A binder for this site on a DUF4258 domain-containing protein from Spirosomataceae has to cover greasy side chains, spread over helices and strands, while accommodating the charged and polar groups among them. The binder here is a nanobody, numbered sequentially along its chain rather than by an antibody scheme.

Target: MANRSHFKFSTHALEQMFIREISAEEIMEVIYDPDAIYKEENEHLIYQKVLTRNGADFLYRVFVNPDKIPNLIKTAYRTSKINKYL

Starting nanobody: QVQLVESGGGLVQAGGSLRLSCAASGFTLSSYAAWWYRQAPGKEREWVAAINDEGSYSWYADSVKGRFTISRDNAKNTVYLQMNSLKPEDTAVYYCNVVSLYSEEKYKEYWGQGTQVTVSA

Co-folded model of the target and the binder:
Amino acid sequence: MANRSHFKFSTHALEQMFIREISAEEIMEVIYDPDAIYKEENEHLIYQKVLTRNGADFLYRVFVNPDKIPNLIKTAYRTSKINKYL
Amino acid sequence: QVQLVESGGGLVQAGGSLRLSCAASGFTLSSYAAWWYRQAPGKEREWVAAINDEGSYSWYADSVKGRFTISRDNAKNTVYLQMNSLKPEDTAVYYCNVVSLYSEEKYKEYWGQGTQVTVSA
């Protein structure tokens, strides 16, 4: 039986995580315990969660293609502009 | 018993080379992405290199590009870091970190205990 709860990092997501210094642990925190999940017009998903880094809060946004098995993490970023995405 | 163990560190003169290994036992690395980190005394841990689960793509910190190569051999259940043209500023404890998203409950993540690399002038 296929396990649909699993995720995989795309090559682009790994690159962005390294460039933006986003840890795998931070990605997993967002994915497995999100504050919210939004659906884009193309049916892809945005998992988001506020996490504290070095004493400051950031909104982490993780972009997922759920049509892939395992679900594909496309990219991620964090932003201090938290209210923009609530 | 599940273990991730780094080896291959040591003392080397500037300009020398070392090859670090990160070997898994009790689980299979083929579905894991892997990172090497390093931490010098009194400094924050920094990312060094990363490789995807298939081994087809890799990334490097600017400070090590052209000198370090991350690789993997899934048949040997091991990730490597080849370090060439070593500099005193490469002196640190090097850590291997592996993460898989293949889990019904939570992600699986393992860290090694670290291996010391010391580069003398």

All structures and outcomes come from computer modelling, with nothing measured at the bench. Each round makes one replacement in the template, the best design so far, and is judged against it.

## Round 1: position 54

E54, in the binder's CDR2, forms a salt bridge with target K8. What does the shorter acid of E54->D do?

Prediction: The variant is a poorer predicted binder and cannot be placed reliably on the target. The charge is unchanged, so reach may matter in this pose.

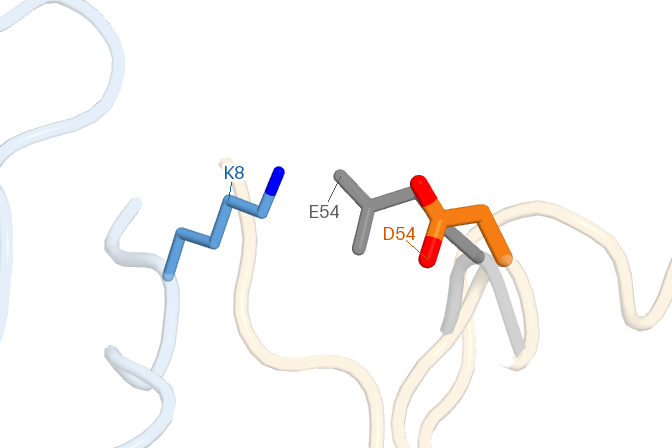
E54->D near target K8, with the variant laid onto the earlier pose, the old side chain gray, the new one orange and target residues blue. Only one of the repeated predictions is pictured each time, with dashes for its possible hydrogen bonds; only those that persist from model to model count as bonds in the text.

## Round 2: position 102

Y102, in CDR3, lies against target H6 and also makes a backbone hydrogen bond to it. How does Y102->R fare?

Prediction: The modelled interface deteriorates, leaving the pose uncertain. A flexible, positive side chain may be a poor substitute for a flat ring.

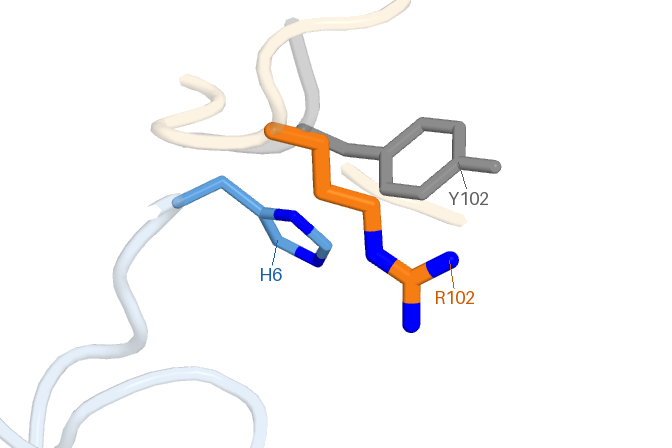
Y102->R beside target H6.

## Round 3: position 101

L101, in CDR3, touches target F7, K8, F9, M28 and I73. What follows from the polar replacement L101->Q?

Prediction: The score is about level, so leucine stays. The pose shifts, and Q101 hydrogen-bonds to the backbone of target F9 and touches L14. Binder N52 and S103 gain hydrogen bonds to target T11 and F7, while binder W35 and W59 lose some helix contacts. These gains and losses may cancel.

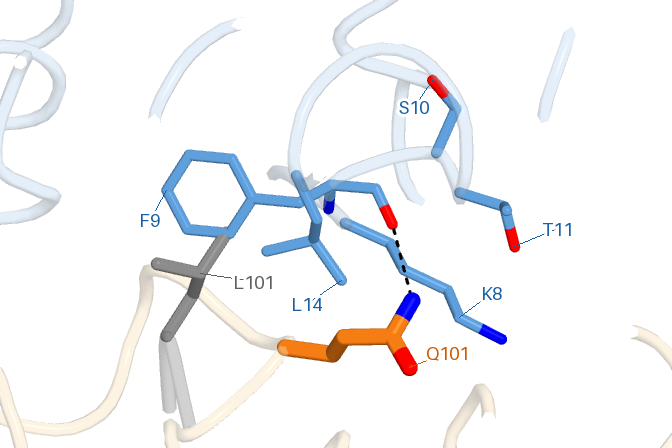
L101->Q with target K8, F9, S10, T11 and L14, the old binder laid onto the new pose.

## Round 4: position 59

W59, in CDR2, covers target T11, L14, E15 and F18. What happens with the much smaller W59->N?

Prediction: This is expected to be a weaker binder, and no dependable pose emerges. Asparagine probably cannot cover the stretch of helix that tryptophan spans.

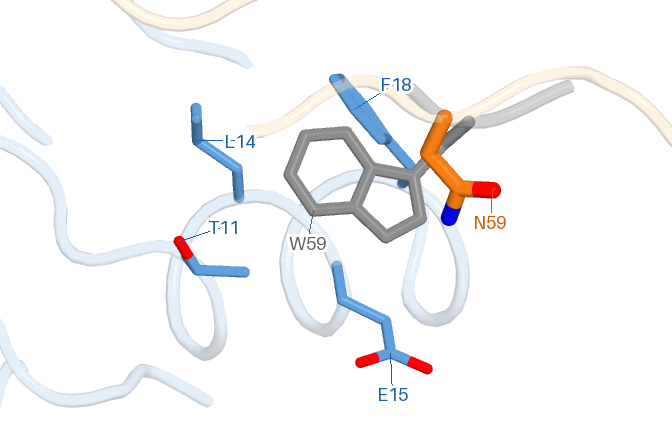
W59->N with target T11, L14, E15 and F18.

## Round 5: position 101

Binder L101 still sits against target F7, K8, F9, M28 and I73. What about L101->V, hydrophobic but shorter?

Prediction: The modelled interface improves greatly, and this variant becomes the template. V101 pairs backbone to backbone with target F9. Binder A33 now reaches target L14, and binder W35 and A50 reach F18. Among the losses is the salt bridge from binder E54 to target K8.

Glutamine also paired with F9, so that bond alone cannot explain the gain. Valine branches close to the backbone and favors a strand shape, and its compactness may let the whole binder settle better.

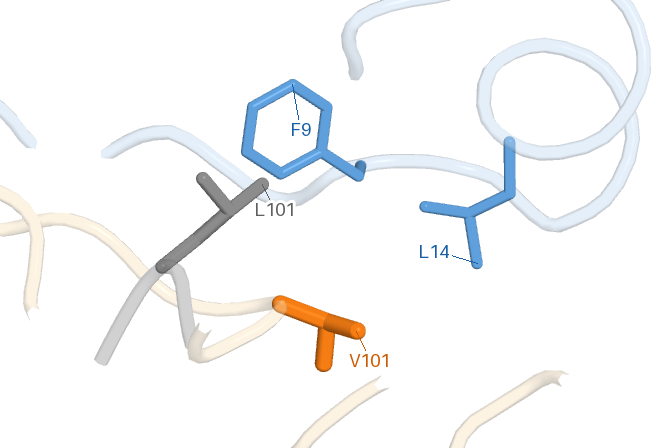
L101->V with target F9 and L14, the old binder laid onto the new pose.

## Round 6: position 103

In the new template, S103 of CDR3 pairs with the backbone of target F7, touches M28 and hydrogen-bonds to Y32. What does the added methyl of S103->T bring?

Prediction: Expected binding hardly moves, and serine stays. T103 keeps the pairing, adds a hydrogen bond to the backbone of target F7 and rests against F7, F9 and M28. Losing the bond to Y32 may offset this.

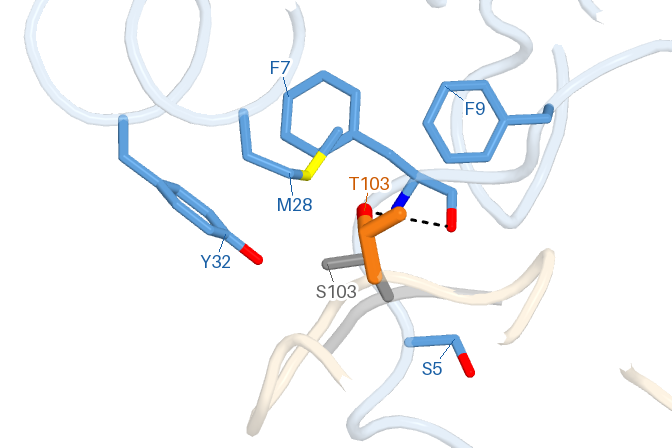
S103->T with target S5, F7, F9, M28 and Y32.

## Round 7: position 100

S100, in CDR3, only grazes target F9. How does the long, charged side chain of S100->R fit?

Prediction: It is inferior by the score. Arginine likewise makes little contact. Binder Y107 gains a contact with target A24, but binder N52 loses its hydrogen bond to T11, suggesting that the added bulk disturbs neighboring residues.

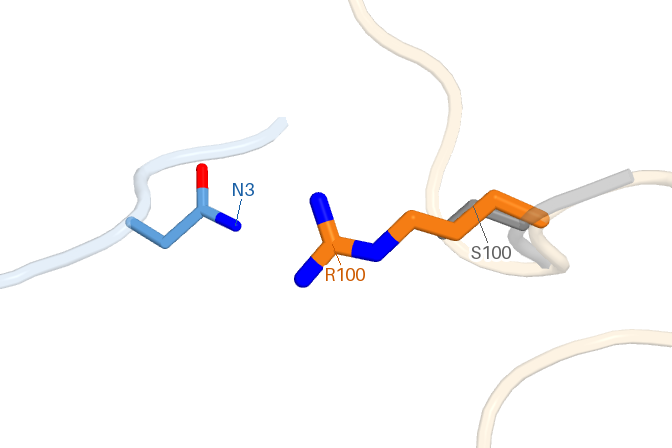
S100->R with target N3.

## Round 8: position 105

E105, in CDR3, makes only glancing contact with target Y32. Does E105->D make a difference?

Prediction: The modelled interface is essentially unchanged, and the template stands. D105 merely brushes target H6 and Y32, so this position probably contributes little with either acid.

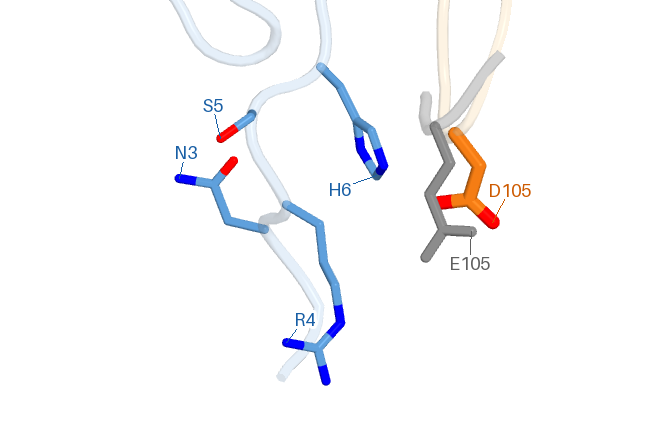
E105->D with target N3, R4, S5 and H6.

## Round 9: position 52

N52, in CDR2, hydrogen-bonds to target T11. What comes of introducing a ring with N52->Y?

Prediction: The result is a far poorer predicted binder, with no trustworthy placement. Tyrosine may be too bulky to take over asparagine's short polar link.

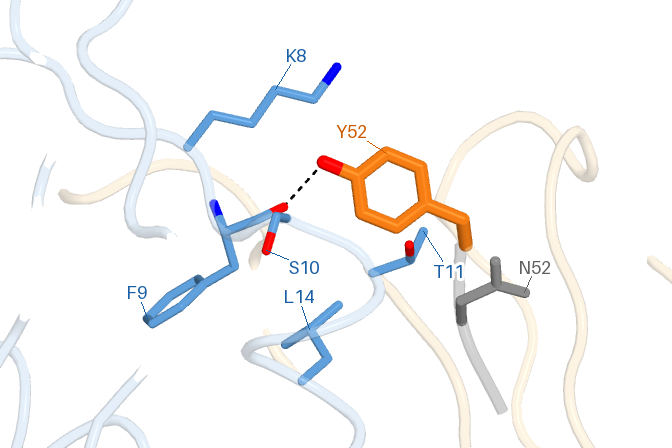
N52->Y with target K8, F9, S10, T11 and L14.

## Round 10: position 59

Binder W59 still spans target T11, L14, E15 and F18. How does the smaller ring of W59->H compare?

Prediction: The modelled interface deteriorates sharply, and the pose is in doubt. Being aromatic is apparently not enough, since histidine offers less surface and is more polar.

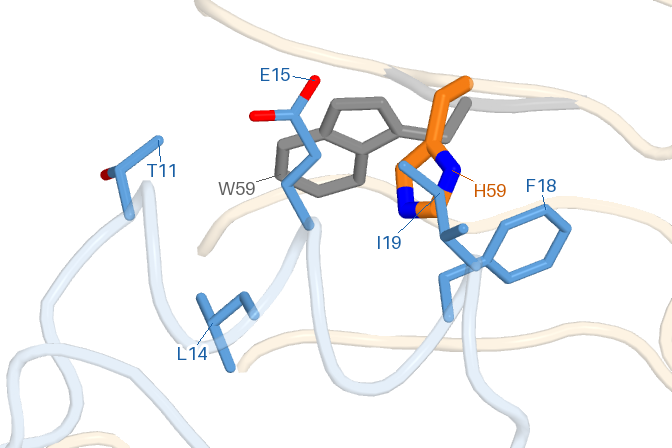
W59->H with target T11, L14, E15, F18 and I19, the variant laid onto the earlier pose.

## Round 11: position 101

Binder V101 pairs with the backbone of target F9. What does shortening it further, V101->A, do?

Prediction: A much weaker binder is expected, and its position on the target is unresolved. Alanine lacks valine's bulk and strand preference, either of which could matter.

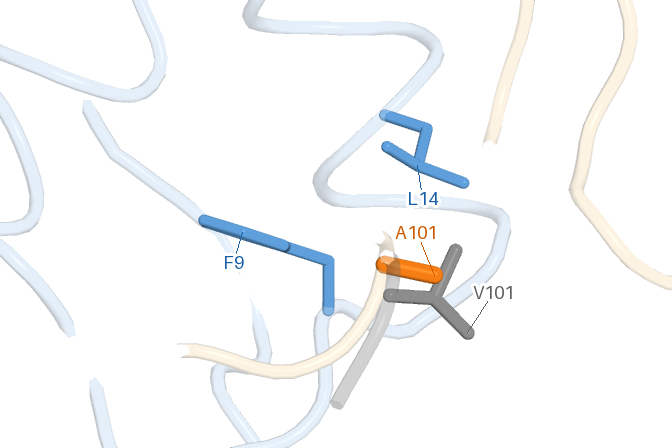
V101->A with target F9 and L14.

## Round 12: position 59

Binder W59 lies over target T11, L14, E15 and F18. How does W59->N behave now that the template carries V101?

Prediction: It is far inferior by the score, again without a reliable pose. The need for a broad side chain seems to persist in this template.

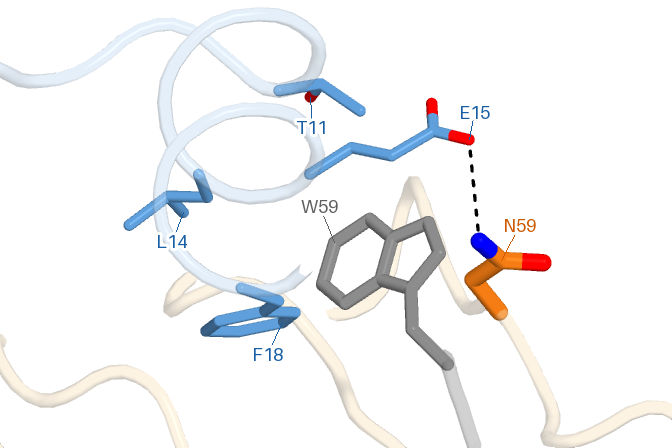
W59->N with target T11, L14, E15 and F18.

## Round 13: position 103

Binder S103 pairs with target F7, touches M28 and hydrogen-bonds to Y32. What happens when S103->I exchanges its hydroxyl for hydrocarbon?

Prediction: The variant is a better predicted binder and becomes the template. I103 makes backbone hydrogen bonds with target H6 and F7 and nestles against F7, F9, M28 and Y32. Binder Y102 gains contact with target S5 and a hydrogen bond to K8, and binder E104 gains contact with R4. Binder E109 is also no longer close to the like-charged target E25.

Threonine is branched too but brought no gain, so isoleucine's larger nonpolar surface probably makes the difference.

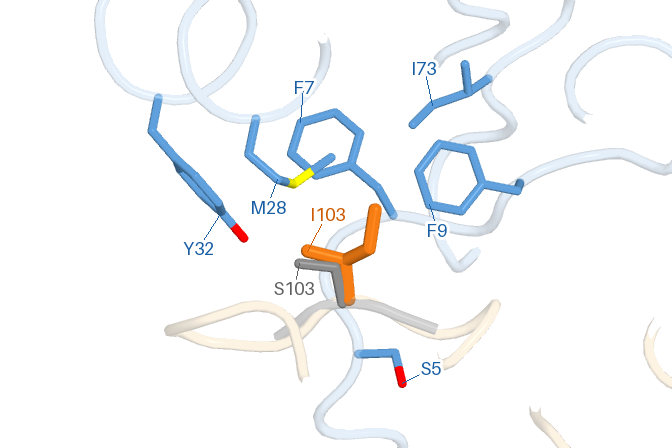
S103->I with target S5, F7, F9, M28, Y32 and I73.

## Round 14: position 104

E104, in CDR3, touches target R4 and S5, with a salt bridge to R4 and a backbone hydrogen bond to Y32. What does removing its charge with E104->T do?

Prediction: Expected binding is about the same, and glutamate stays. T104 trades those contacts for one with target H6, and binder Y107 loses touch with E25. The salt bridge may be worth little because water competes for charges at an interface's edge.

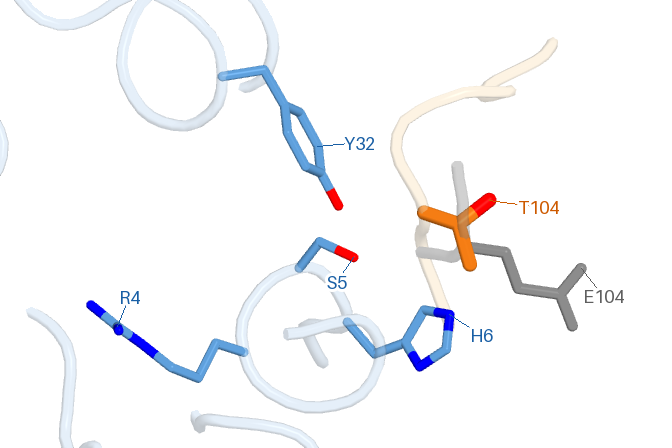
E104->T with target R4, S5, H6 and Y32.

## Round 15: position 102

Binder Y102 now rests on target S5, K8 and P70 and hydrogen-bonds to K8. What follows when Y102->G removes the side chain?

Prediction: The modelled interface deteriorates greatly. G102 scarcely meets target F7 and K8, and binder N52 loses its bond to T11. Binder V101 and Y107 pick up contacts with target K8 and A24, which apparently cannot make up for the missing ring. Glycine may also loosen the loop.

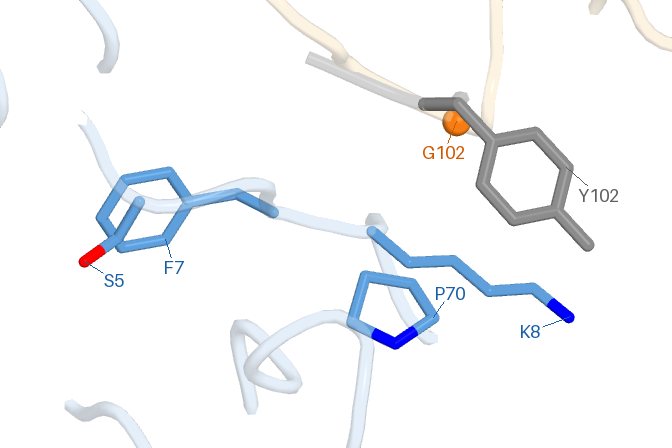
Y102->G with target S5, F7, K8 and P70.

## Round 16: position 102

With binder Y102 still against target S5, K8 and P70, how does the larger ring of Y102->W fare?

Prediction: The two are comparable by the score, so tyrosine stays. W102 keeps contact with target K8 and P70 but lacks the hydrogen bond. Taken with arginine and glycine, this suggests that an aromatic face matters more than the hydroxyl.

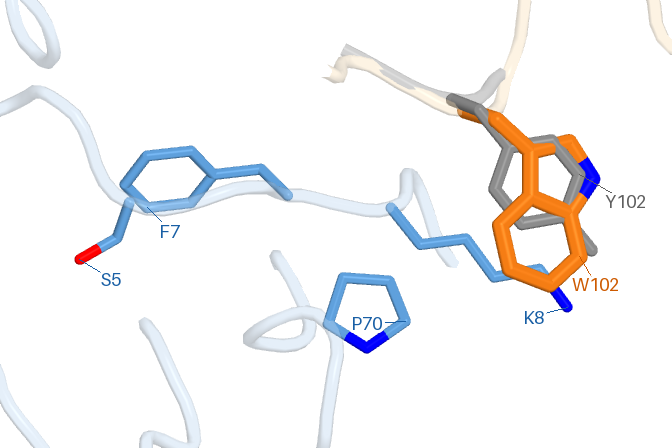
Y102->W with target S5, F7, K8 and P70.

## Round 17: position 101

Binder V101 remains paired with target F9. What does V101->A do with I103 in place?

Prediction: It is a far poorer predicted binder. A101 keeps the backbone bond, but binder Y102 loses its hydrogen bond to target K8 and binder E104 its packing against R4. Valine may therefore act by holding the surrounding loop in shape.

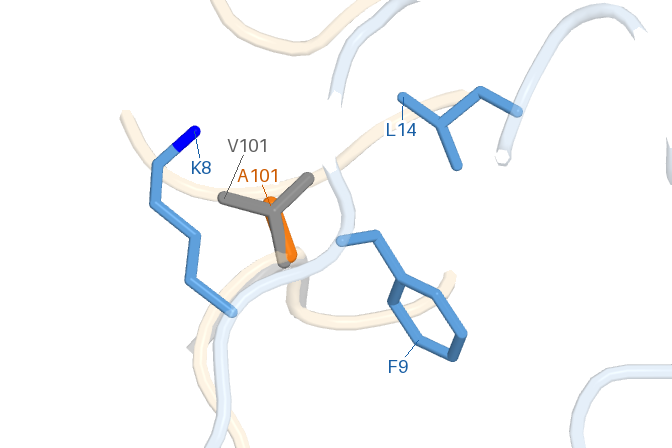
V101->A with target K8, F9 and L14.

## Round 18: position 52

Binder N52 hydrogen-bonds to target T11. How does N52->I, nonpolar and of similar size, compare?

Prediction: This variant is expected to be a much weaker binder. I52 touches target T11 and L14 but cannot make the hydrogen bond. Binder W59 loses contact with target L14, Y102 with S5, and I103 its pairing with H6, although binder E104 now touches H6. Asparagine's polar link may help align both loops.

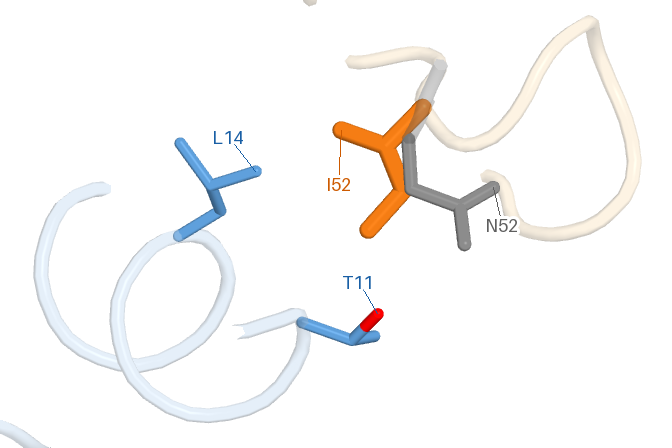
N52->I with target T11 and L14.

## Round 19: position 52

What if binder N52, with its hydrogen bond to target T11, undergoes N52->F instead?

Prediction: The modelled interface deteriorates severely. F52 lies against target T11, L14 and E15, but binder W35 loses target L14 and M17, and binder W59 loses T11 while gaining I19. The ring seems to displace the tryptophans and, like isoleucine, offers no hydrogen bond.

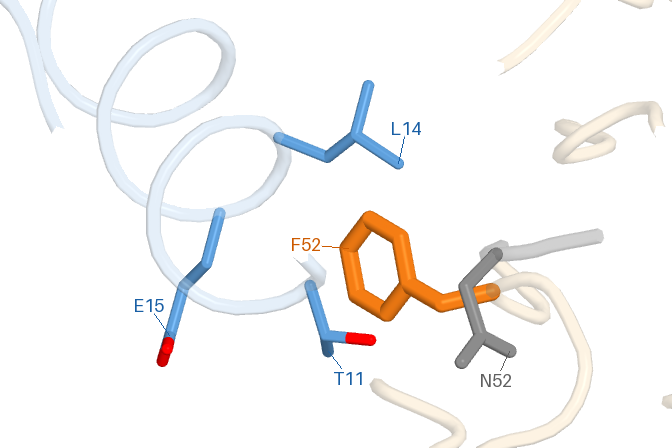
N52->F with target T11, L14 and E15.

## What the target wants

The best design carries L101->V/S103->I. It is a far better predicted binder than the start, and its interface is modelled with confidence.

Final nanobody: QVQLVESGGGLVQAGGSLRLSCAASGFTLSSYAAWWYRQAPGKEREWVAAINDEGSYSWYADSVKGRFTISRDNAKNTVYLQMNSLKPEDTAVYYCNVVSVYIEEKYKEYWGQGTQVTVSA

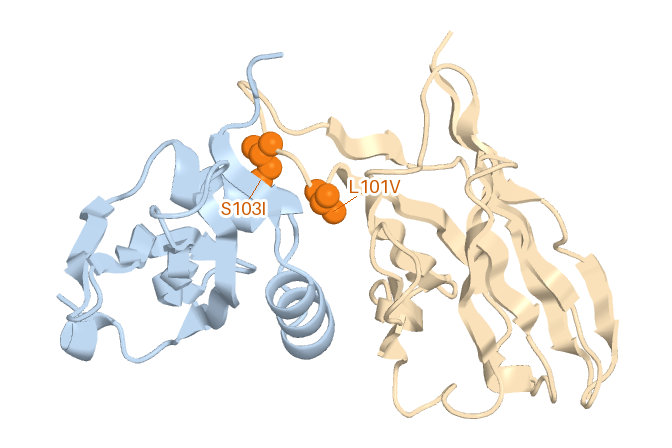
The whole final complex, with the target pale blue, the binder pale orange and side chains that differ from the start as orange spheres.

The predictions favor a CDR3 that pairs with the target's backbone from H6 to F9. Binder position 101 does best with compact, branched valine, 102 with a large aromatic ring against target K8 and P70, and 103 with isoleucine against target F7, F9, M28 and Y32.

On the helical face, they favor tryptophan at binder position 59, covering target T11, L14, E15 and F18, and asparagine at 52, bonded to T11. Binder W35 and W47 also cover target F18 and its neighbors, though neither was varied.

The models argue against larger or nonpolar residues at binder position 52, smaller polar ones at 59, alanine at 101, glycine at 102, and arginine at 100 or 102. Aspartate at 54 fares worse in the starting design, while 104 and 105 tolerate the replacements tried. Extra contacts alone are a poor guide: here a replacement tends to be favored when its neighbors also sit better against the target.